Design review of a minibinder against CyaY

The target is the iron-sulfur cluster assembly protein CyaY from Shewanella putrefaciens: MAMTDTEFHQLADDMFQAIESAIETAIDEQDADVDIDASGNVLQLEFVDGSKIVINKQEPLHEIWVATRFGGYHFGFVEGKWLDGRNGGEFMPFVQDSILRQGGIKLSF

The starting design is a minibinder of 77 residues: MSKKEKEKAVYERILSELRKSYKENGDELGPSWIHEVFERLLAENKDLSEQDFYIAFGFALDELQEEVRREREERRQ

Predicted complex (target, then binder):
């Protein structure tokens, strides 16, 4: 199913806003130590050890890309879900797990 | 080379290949050829971690998109 660029941006922005809100809550309620920088298509997290997670909206592909300490991952929107094309994993649980593993921060969505 | 110098070199290589493929594919951004460029250059990558390669590729693709937007806007003038 072909999605429009406008649909992609709206759906991806919903995901980015959810992550930003969850991190703000973790900072406020759990004293989580993470720097967040959101600019344009990029959301960057930097943890206390200097490591990063970078999340990009990739408009020409209609994908969200995630770069963690462990590698790179791509998620496309399929049947109402953001899924990793290689393993079928869902985006939000993946990000939640990645932030926990890399930054020790438990996010609630 | 320093990490920053390697990152810049890989970014410039990616952007160069994206520009070339864009022209070869009819001056259109298309997911098939973009994924082809990504996979090919990732397989060649010896200089950066996978994370840093993903980041460099993302920035290079963003730059190509901006170049395309500028070119199309200039044609309207």
């Amino acid at each position: 199913m072909a999605m429009t660029d406008t649909e992609f941006h709206q759906l991806a922005d919903d995901m980015f806003q959810a992550i930003e809100s969850a991190i703000e809550t973790a900072i406020d309620e759990q004293d989580a130590d993470v720097d967040i920088d959101a600019s344009g298509n990029v959301l960057q997290l930097e943890f206390v050890d200097g490591s990063k997670i970078v999340i990009n909206k990739q408009e020409p592909l209609h994908e969200i890309w995630v770069a963690t300490r462990f590698g790179g991952y791509h998620f496309g929107f399929v049947e109402g879900k953001w899924l990793d094309g290689r393993n079928g994993g869902e985006f939000m649980p993946f990000v939640q797990d990645s932030i926990l593993r890399q930054g020790g921060i438990k996010l609630s969505f | 080379m320093s990490k920053k110098e390697k990152e810049k070199a890989v970014y410039e290589r990616i952007l160069s290949e994206l520009r070339k493929s864009y022209k070869e594919n009819g001056d259109e951004l298309g997911p098939s050829w973009i994924h082809e460029v990504f996979e090919r250059l990732l397989a060649e990558n010896k200089d950066l971690s996978e994370q840093d390669f993903y980041i460099a590729f993302g920035f290079a693709l963003d730059e190509l998109q901006e170049e395309v937007r500028r070119e199309r806007e200039e044609r309207r003038q």

Every structure and outcome described here is computed rather than measured, so all statements about binding are predictions.

The first candidate, I34V/H35N, scores below the starting design. In the binder's second helix, Ile34 and His35 both rest against the target's Leu61, and His35 also hydrogen bonds to the target's Glu63. With the replacements, the binder can no longer be placed reliably. Both new side chains are smaller and may fall short of this patch, though their effects cannot be separated.

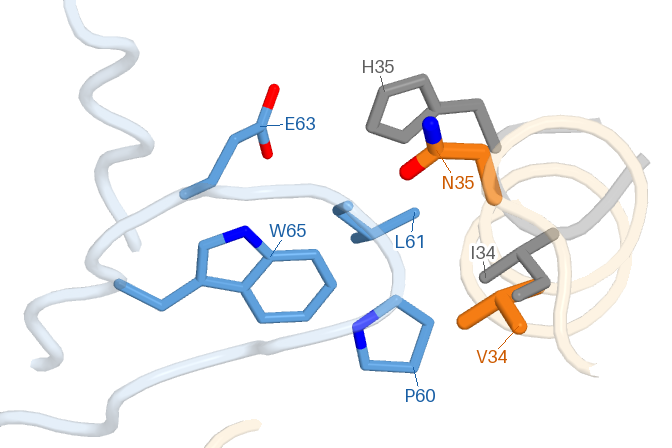
I34V and H35N near the target's Pro60, Leu61, Glu63 and Trp65, with old side chains gray, new ones orange and target residues blue. Only one of the repeated predictions is pictured each time, with dashes for its possible hydrogen bonds; the text goes by what most predictions agree on, which may be fewer bonds.

H35S/R40K/R69E also scores below the starting design. The binder's Arg40 and Arg69 have no lasting contact with the target, which leaves His35 as the only interface residue replaced. The new binding position is uncertain. Serine is plausibly too short to reach the target's Glu63, but the charge reversal at binder position 69 could matter too.

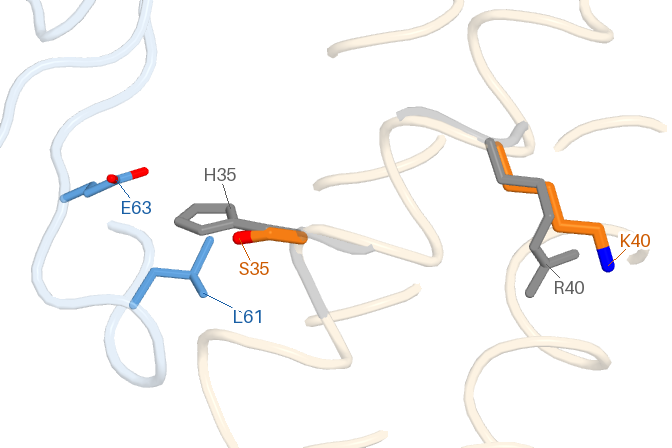
H35S and R40K, shown with Leu61 and Glu63 of the target.

In the binder's third helix, E50Q/Q51G/Y54T scores below the running best. Beforehand, binder Glu50 lies against target Gly71, while binder Gln51 touches target Ala67 and Thr68 and hydrogen bonds to the target backbone at Lys52 and Ala67. Binder Tyr54 spans the target's Trp65, Gly72, Tyr73 and His74, with hydrogen bonds to His74 and the Gly72 backbone. The candidate has no dependable modelled position. Threonine could hardly cover the same surface as tyrosine, so Y54T is a likely contributor.

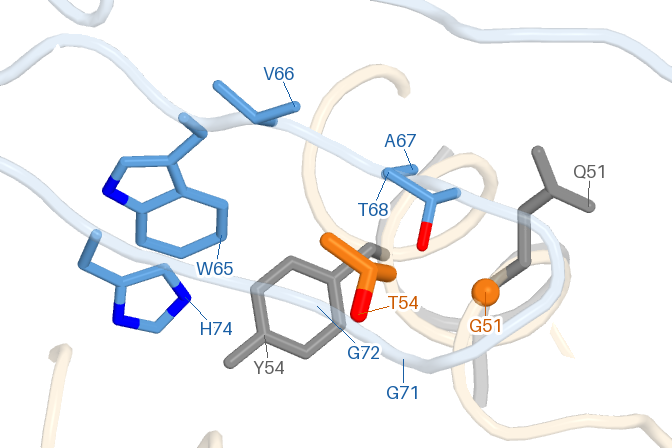
Y54T and Q51G beside the target's Trp65, Ala67, Thr68, Gly71, Gly72 and His74.

With H35K/F38M/E50N, the design scores far below the running best. The replacements disturb binder His35 at the target's Leu61 and Glu63, binder Phe38 at its Trp65 and His74, and binder Glu50 at its Gly71. The resulting complex is too uncertain to show new contacts. Lysine could in principle pair with target Glu63, but a positive charge is not enough in a candidate that also gives up an aromatic ring and a glutamate.

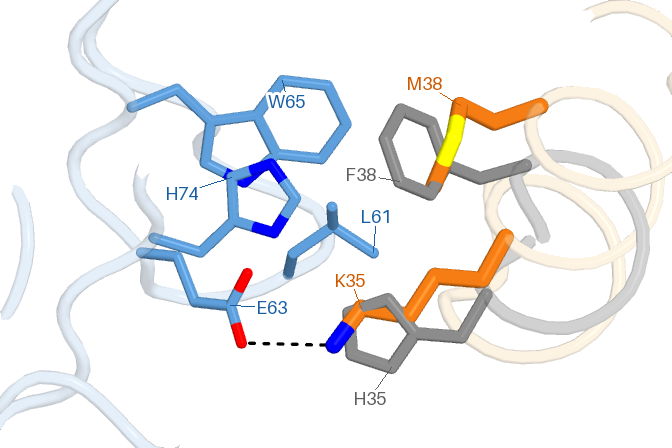
H35K and F38M with target residues Leu61, Glu63, Trp65 and His74.

The single replacement G58H scores below the running best. Gly58, in the binder's third helix, just grazes the target's Asn56 and Gln58, and with histidine there the prediction does not settle on a placement. A ring may need more room than the close approach of this helix allows.

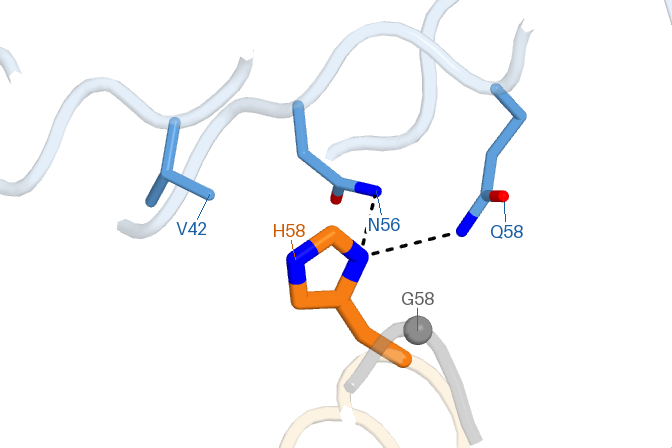
G58H facing the target's Val42, Asn56 and Gln58.

Q51S/F57R/L61M likewise scores below the running best. Along the binder's third helix, Gln51 hydrogen bonds to the target backbone, Phe57 leans on target Trp65, and the binder's own Leu61 brushes target Gln58 and Pro60. No trustworthy arrangement emerges after the replacements. Exchanging a nonpolar ring for a charged side chain beside the tryptophan may be costly, although that change is not tested alone.

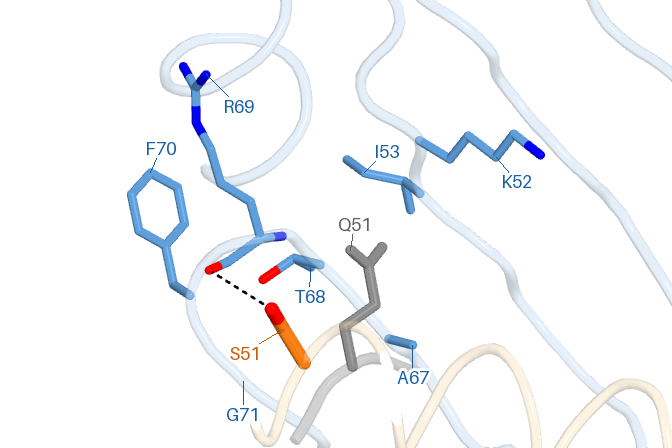
Q51S with the target's Lys52, Ile53 and the stretch from Ala67 to Gly71.

H35F/D62T scores only slightly below the running best. Binder Phe35 cannot make histidine's hydrogen bond to target Glu63, but it lies across the target's Leu61, Glu63, Trp65 and His74. Binder Thr62, like the aspartate before it, has only glancing contact around the target's Asn41 and Gln58. Elsewhere the backbone of binder Gly58 gains a hydrogen bond to target Asn56, while binder Gln51 and Tyr54 lose theirs to target Ala67 and His74. Broader packing may nearly offset the lost polar contacts.

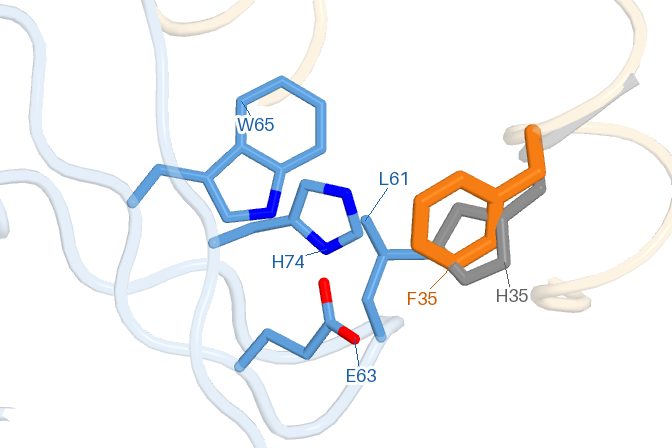
H35F among the target's Leu61, Glu63, Trp65 and His74.

I55W on its own scores far below the running best. Ile55, in the binder's third helix, fits against a small nonpolar patch formed by the target's Val54 and Ala67. With tryptophan, the binder's position becomes unclear. Both side chains are hydrophobic, so the likely problem is size, with the indole too bulky to let the helix lie against the target's strands.

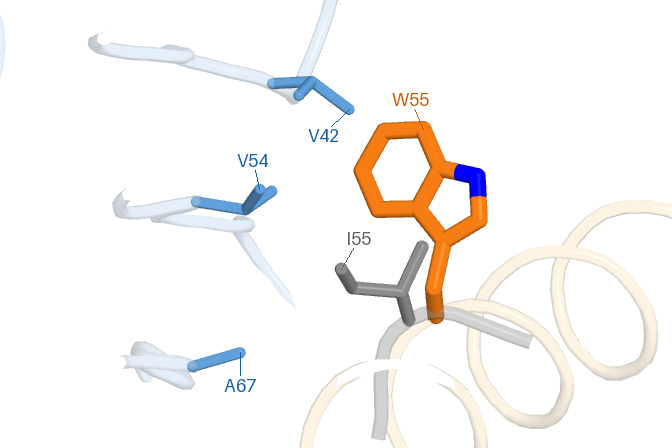
I55W next to Val42, Val54 and Ala67 of the target.

The candidate Y54V/F57I/Q65F scores below the running best. It takes the binder's Tyr54 and Phe57 rings away from target Trp65 and replaces binder Gln65, which hydrogen bonds to target Glu59 and touches target Pro60. The new contacts cannot be read with confidence. Valine and isoleucine remain nonpolar but lack flat faces, which suggests that hydrophobicity alone may not suffice around the tryptophan.

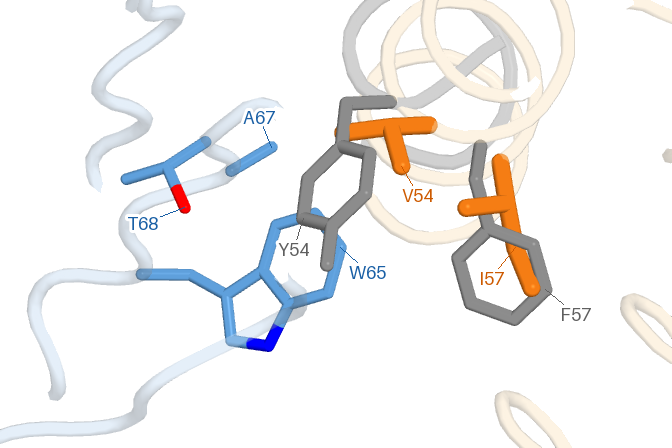
Y54V and F57I, with the old binder laid onto the new pose, near the target's Trp65, Ala67 and Thr68.

K20R/R40K/L42K scores about level with the starting design, which remains the running best. These positions in the binder's first and second helices make no persistent target contact before or after. Other contacts shift: binder Glu50 gains a hydrogen bond to the backbone of target Gly72, while binder His35 and Gln65 lose theirs to target Glu63 and Glu59. The exchange has no clear net effect.

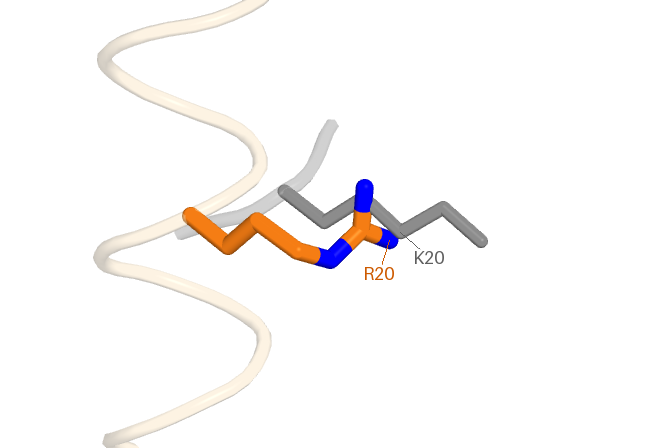
K20R on the binder, with no target residue close enough to be drawn.

K23R/H35R/D62N scores far above the starting design and becomes the running best. Binder Arg35 forms a salt bridge with target Glu63, where histidine offered a hydrogen bond. Binder Asn62 hydrogen bonds to target Asn56, whereas aspartate hardly met the surface, and binder Arg23 stays out of the interface. The gain comes despite lost hydrogen bonds from binder Gln51 to target Ala67 and from binder Gln65 to target Glu59. Arginine's reach and charge plausibly suit the glutamate, and the neutral amide at position 62 may help as well. All three replacements are carried forward, with the credit undivided.

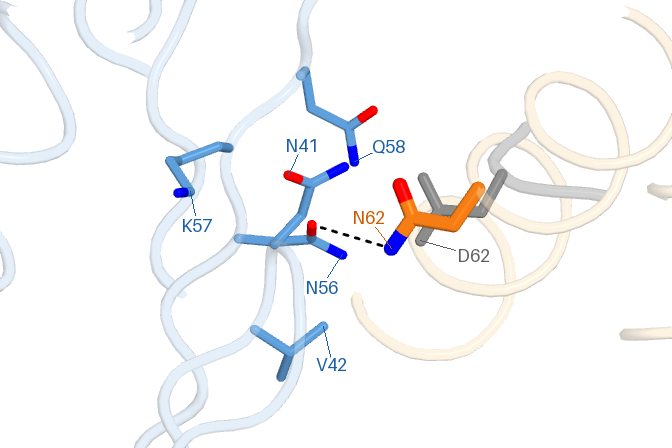
D62N with the target's Asn41, Val42, Asn56, Lys57 and Gln58.

Against this new running best, R35Y/G58A scores far below. Binder Tyr35 touches the target's Leu61, Glu63 and Trp65 and hydrogen bonds to Glu63, but the salt bridge to that residue is gone. Binder Ala58 presses on target Asn56, which glycine only skimmed. A new salt bridge from binder Glu39 to target Arg86 does not rescue the candidate. Added contacts need not help: the missing charge at position 35, crowding at position 58, or both may outweigh them.

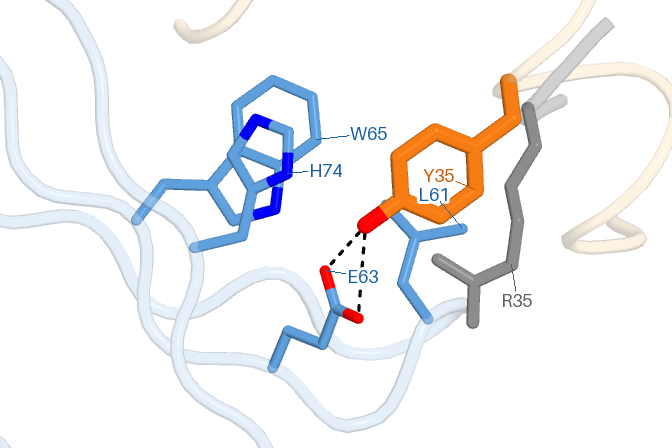
R35Y beside target residues Leu61, Glu63, Trp65 and His74.

R35I/E50S also scores far below the running best. Binder Ile35 has no stable contact where arginine paired with target Glu63, and binder Ser50 scarcely reaches the target's Gly71 and Gly72, on which glutamate rested. The binder's Ile34 and Leu61 also lose their packing against target Pro60. Shortening both side chains and removing their charges probably loosens separate parts of the modelled interface at once.

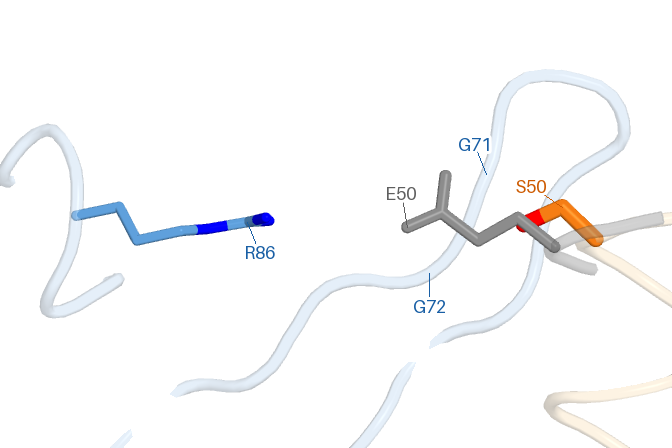
E50S near the target's Gly71, Gly72 and Arg86.

Q51G/E63R scores above the running best, and both replacements are kept. Binder Gly51 gives up glutamine's hydrogen bond to the backbone of target Lys52 and only brushes the target's Ala67, Thr68, Gly71 and Gly72. Binder position 63 has no regular target contact as either glutamate or arginine. The contacts do not explain the gain, though relief of crowding or the shift in overall charge might. Q51G also appeared in the lower-scoring E50Q/Q51G/Y54T, which hints that its companions caused that loss.

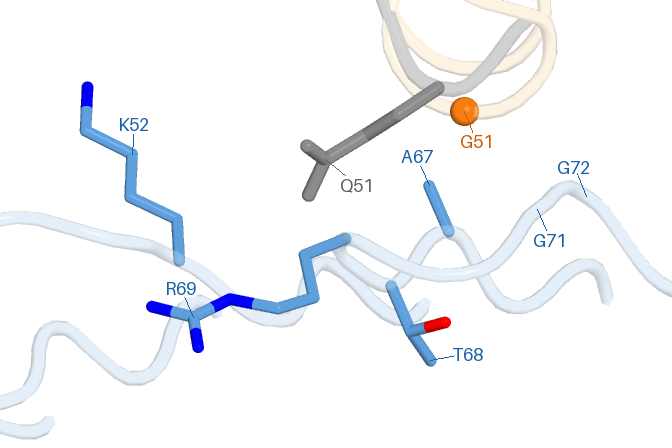
Q51G with Lys52, Ala67, Thr68, Arg69, Gly71 and Gly72 of the target.

With F38W/E50Y/G51N, the candidate scores far below the running best. Binder Trp38 meets target Trp65 as phenylalanine did, and binder Asn51 adds a hydrogen bond to the backbone of target Thr68. The clearest loss is binder Glu50, which in the running best forms a salt bridge with target Arg86 and hydrogen bonds to the backbone of target Gly72. Tyrosine keeps neither link. That probably contributes, as may the loss of contact between binder Ile55 and target Val54.

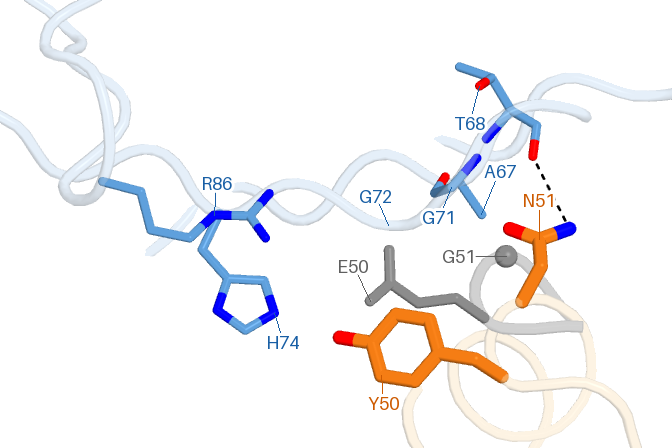
G51N and E50Y alongside the target's Ala67, Thr68, Gly71, Gly72, His74 and Arg86.

R35A/G51Q scores far below the running best as well. Binder Ala35 retains neither the salt bridge to target Glu63 nor arginine's contact with target Leu61. Binder Gln51 recovers its hydrogen bond to the backbone of target Lys52, while binder Tyr54 loses its bond to target His74. Because glutamine was present when K23R/H35R/D62N made its large gain, the missing arginine is the likelier main cause.

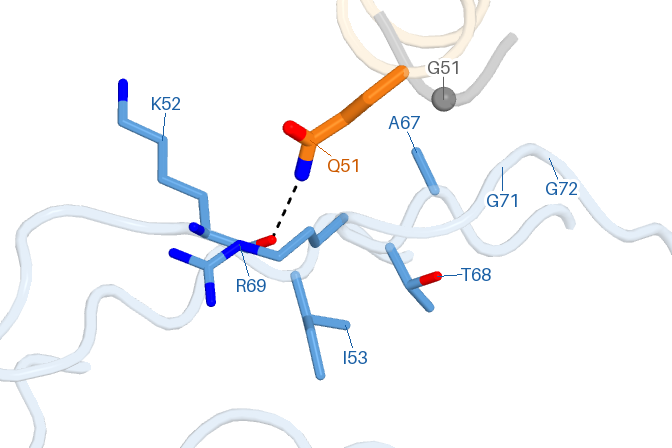
G51Q near target residues including Lys52, Ala67, Thr68 and Gly72.

The pair I55L/L61N scores below the running best. Binder Leu55 still meets target Val54 but no longer covers target Ala67. Binder Asn61 gains a hydrogen bond to target Gln58, and binder Asn62 switches its own from target Asn56 to that same glutamine. Isoleucine's branching may fit the small nonpolar patch better, although the rearranged polar contacts could also account for the drop.

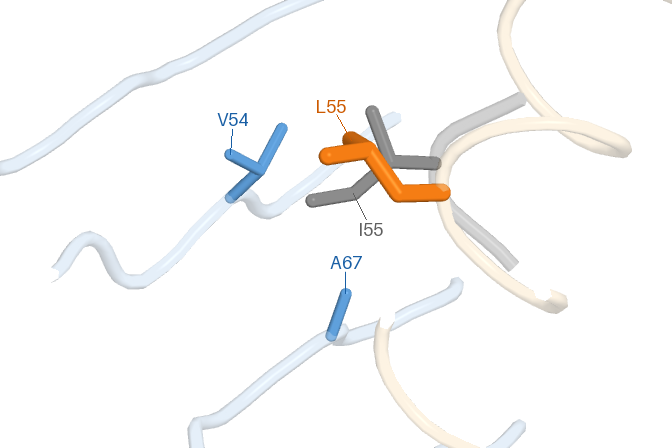
I55L against the target's Val54 and Ala67.

N62Y alone scores above the running best and is carried forward. In place of asparagine's hydrogen bond to target Asn56, binder Tyr62 lies over the target's Asn41, Val42 and Gln58 and hydrogen bonds to the backbone of its Lys57. Here the gain belongs to one replacement. Tyrosine seems to suit this mixed surface because its ring covers ground that the shorter aspartate, threonine and asparagine do not, while its hydroxyl can still find a polar partner.

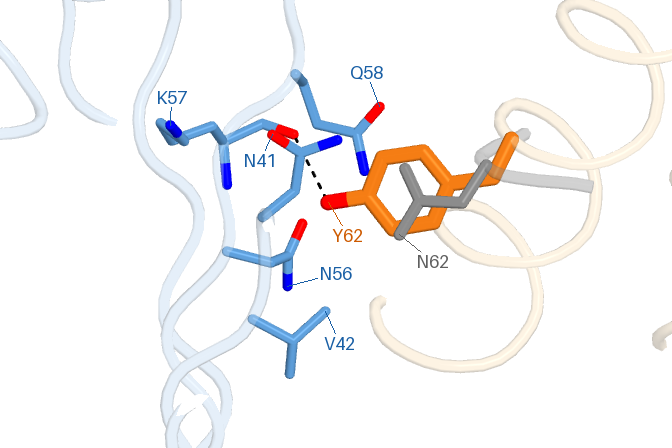
N62Y among the target's Asn41, Val42, Asn56, Lys57 and Gln58.

Y54G scores far below the running best. Binder Tyr54 covers the target's Trp65, Gly72, Tyr73 and His74 and hydrogen bonds to its His74 and Arg86, whereas glycine keeps only a faint touch on Trp65. Nearby, binder Glu50 loses its contacts with target Gly71 and Gly72. This single replacement shows how much the predicted binding depends on position 54, probably through both ring and hydroxyl, though glycine may also weaken the helix.

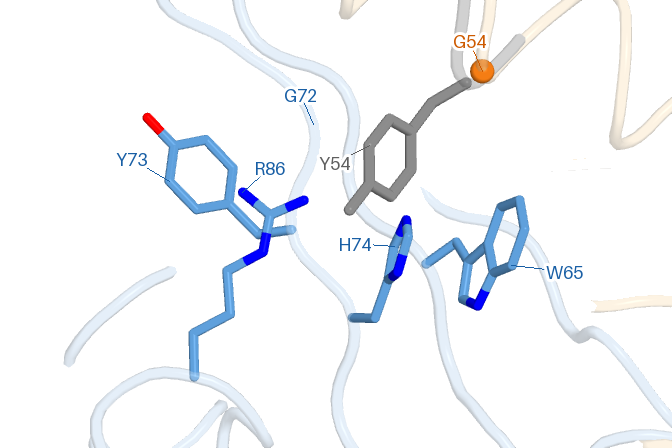
Y54G with the target's Trp65, Gly72, Tyr73, His74 and Arg86.

The best design overall is the one reached with N62Y. It differs from the starting design by K23R/H35R/Q51G/D62Y/E63R, scores far above it, and has a confidently predicted interface.

Its sequence is: MSKKEKEKAVYERILSELRKSYRENGDELGPSWIREVFERLLAENKDLSEGDFYIAFGFALYRLQEEVRREREERRQ

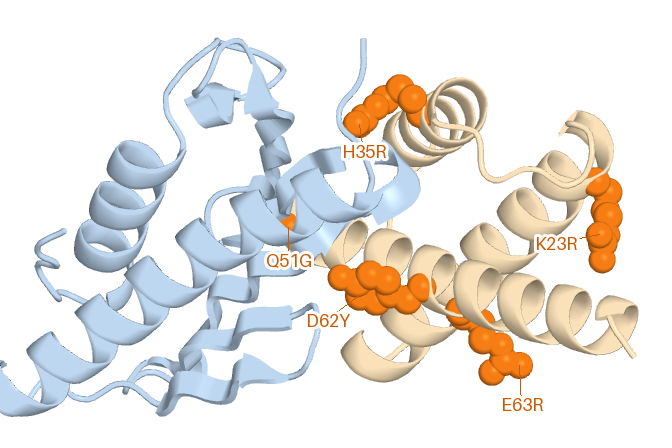
The whole final complex, with the target pale blue, the binder pale orange and the side chains that differ from the start as orange spheres.

The predictions favor a binder that gathers aromatic rings around the target's Trp65. Binder Tyr54 has the most direct support, while Phe38 and Phe57 are replaced only alongside other residues, always in lower-scoring candidates. Further along the third helix, tyrosine is favored at binder position 62, where it combines packing with a hydrogen bond to the target backbone. Compact nonpolar side chains complete the surface, with binder Ile55 on the target's Val54 and Ala67 and binder Ile34 on its Pro60 and Leu61.

They also favor long, charged side chains with matching partners: arginine at binder position 35 for target Glu63, and glutamate at binder position 50 for target Arg86 and the backbone of target Gly72. Glycine is favored at binder position 58 and, more tentatively, at 51. The evidence for positions 35, 50 and 51 comes entirely from combined replacements, and the binder's Arg23 and Arg63 have no demonstrated benefit of their own.

The changes to avoid, on these predictions, are adding bulk at binder positions 55 or 58, removing the ring at 54, and trading either salt bridge for a neutral side chain, even one that touches more of the target.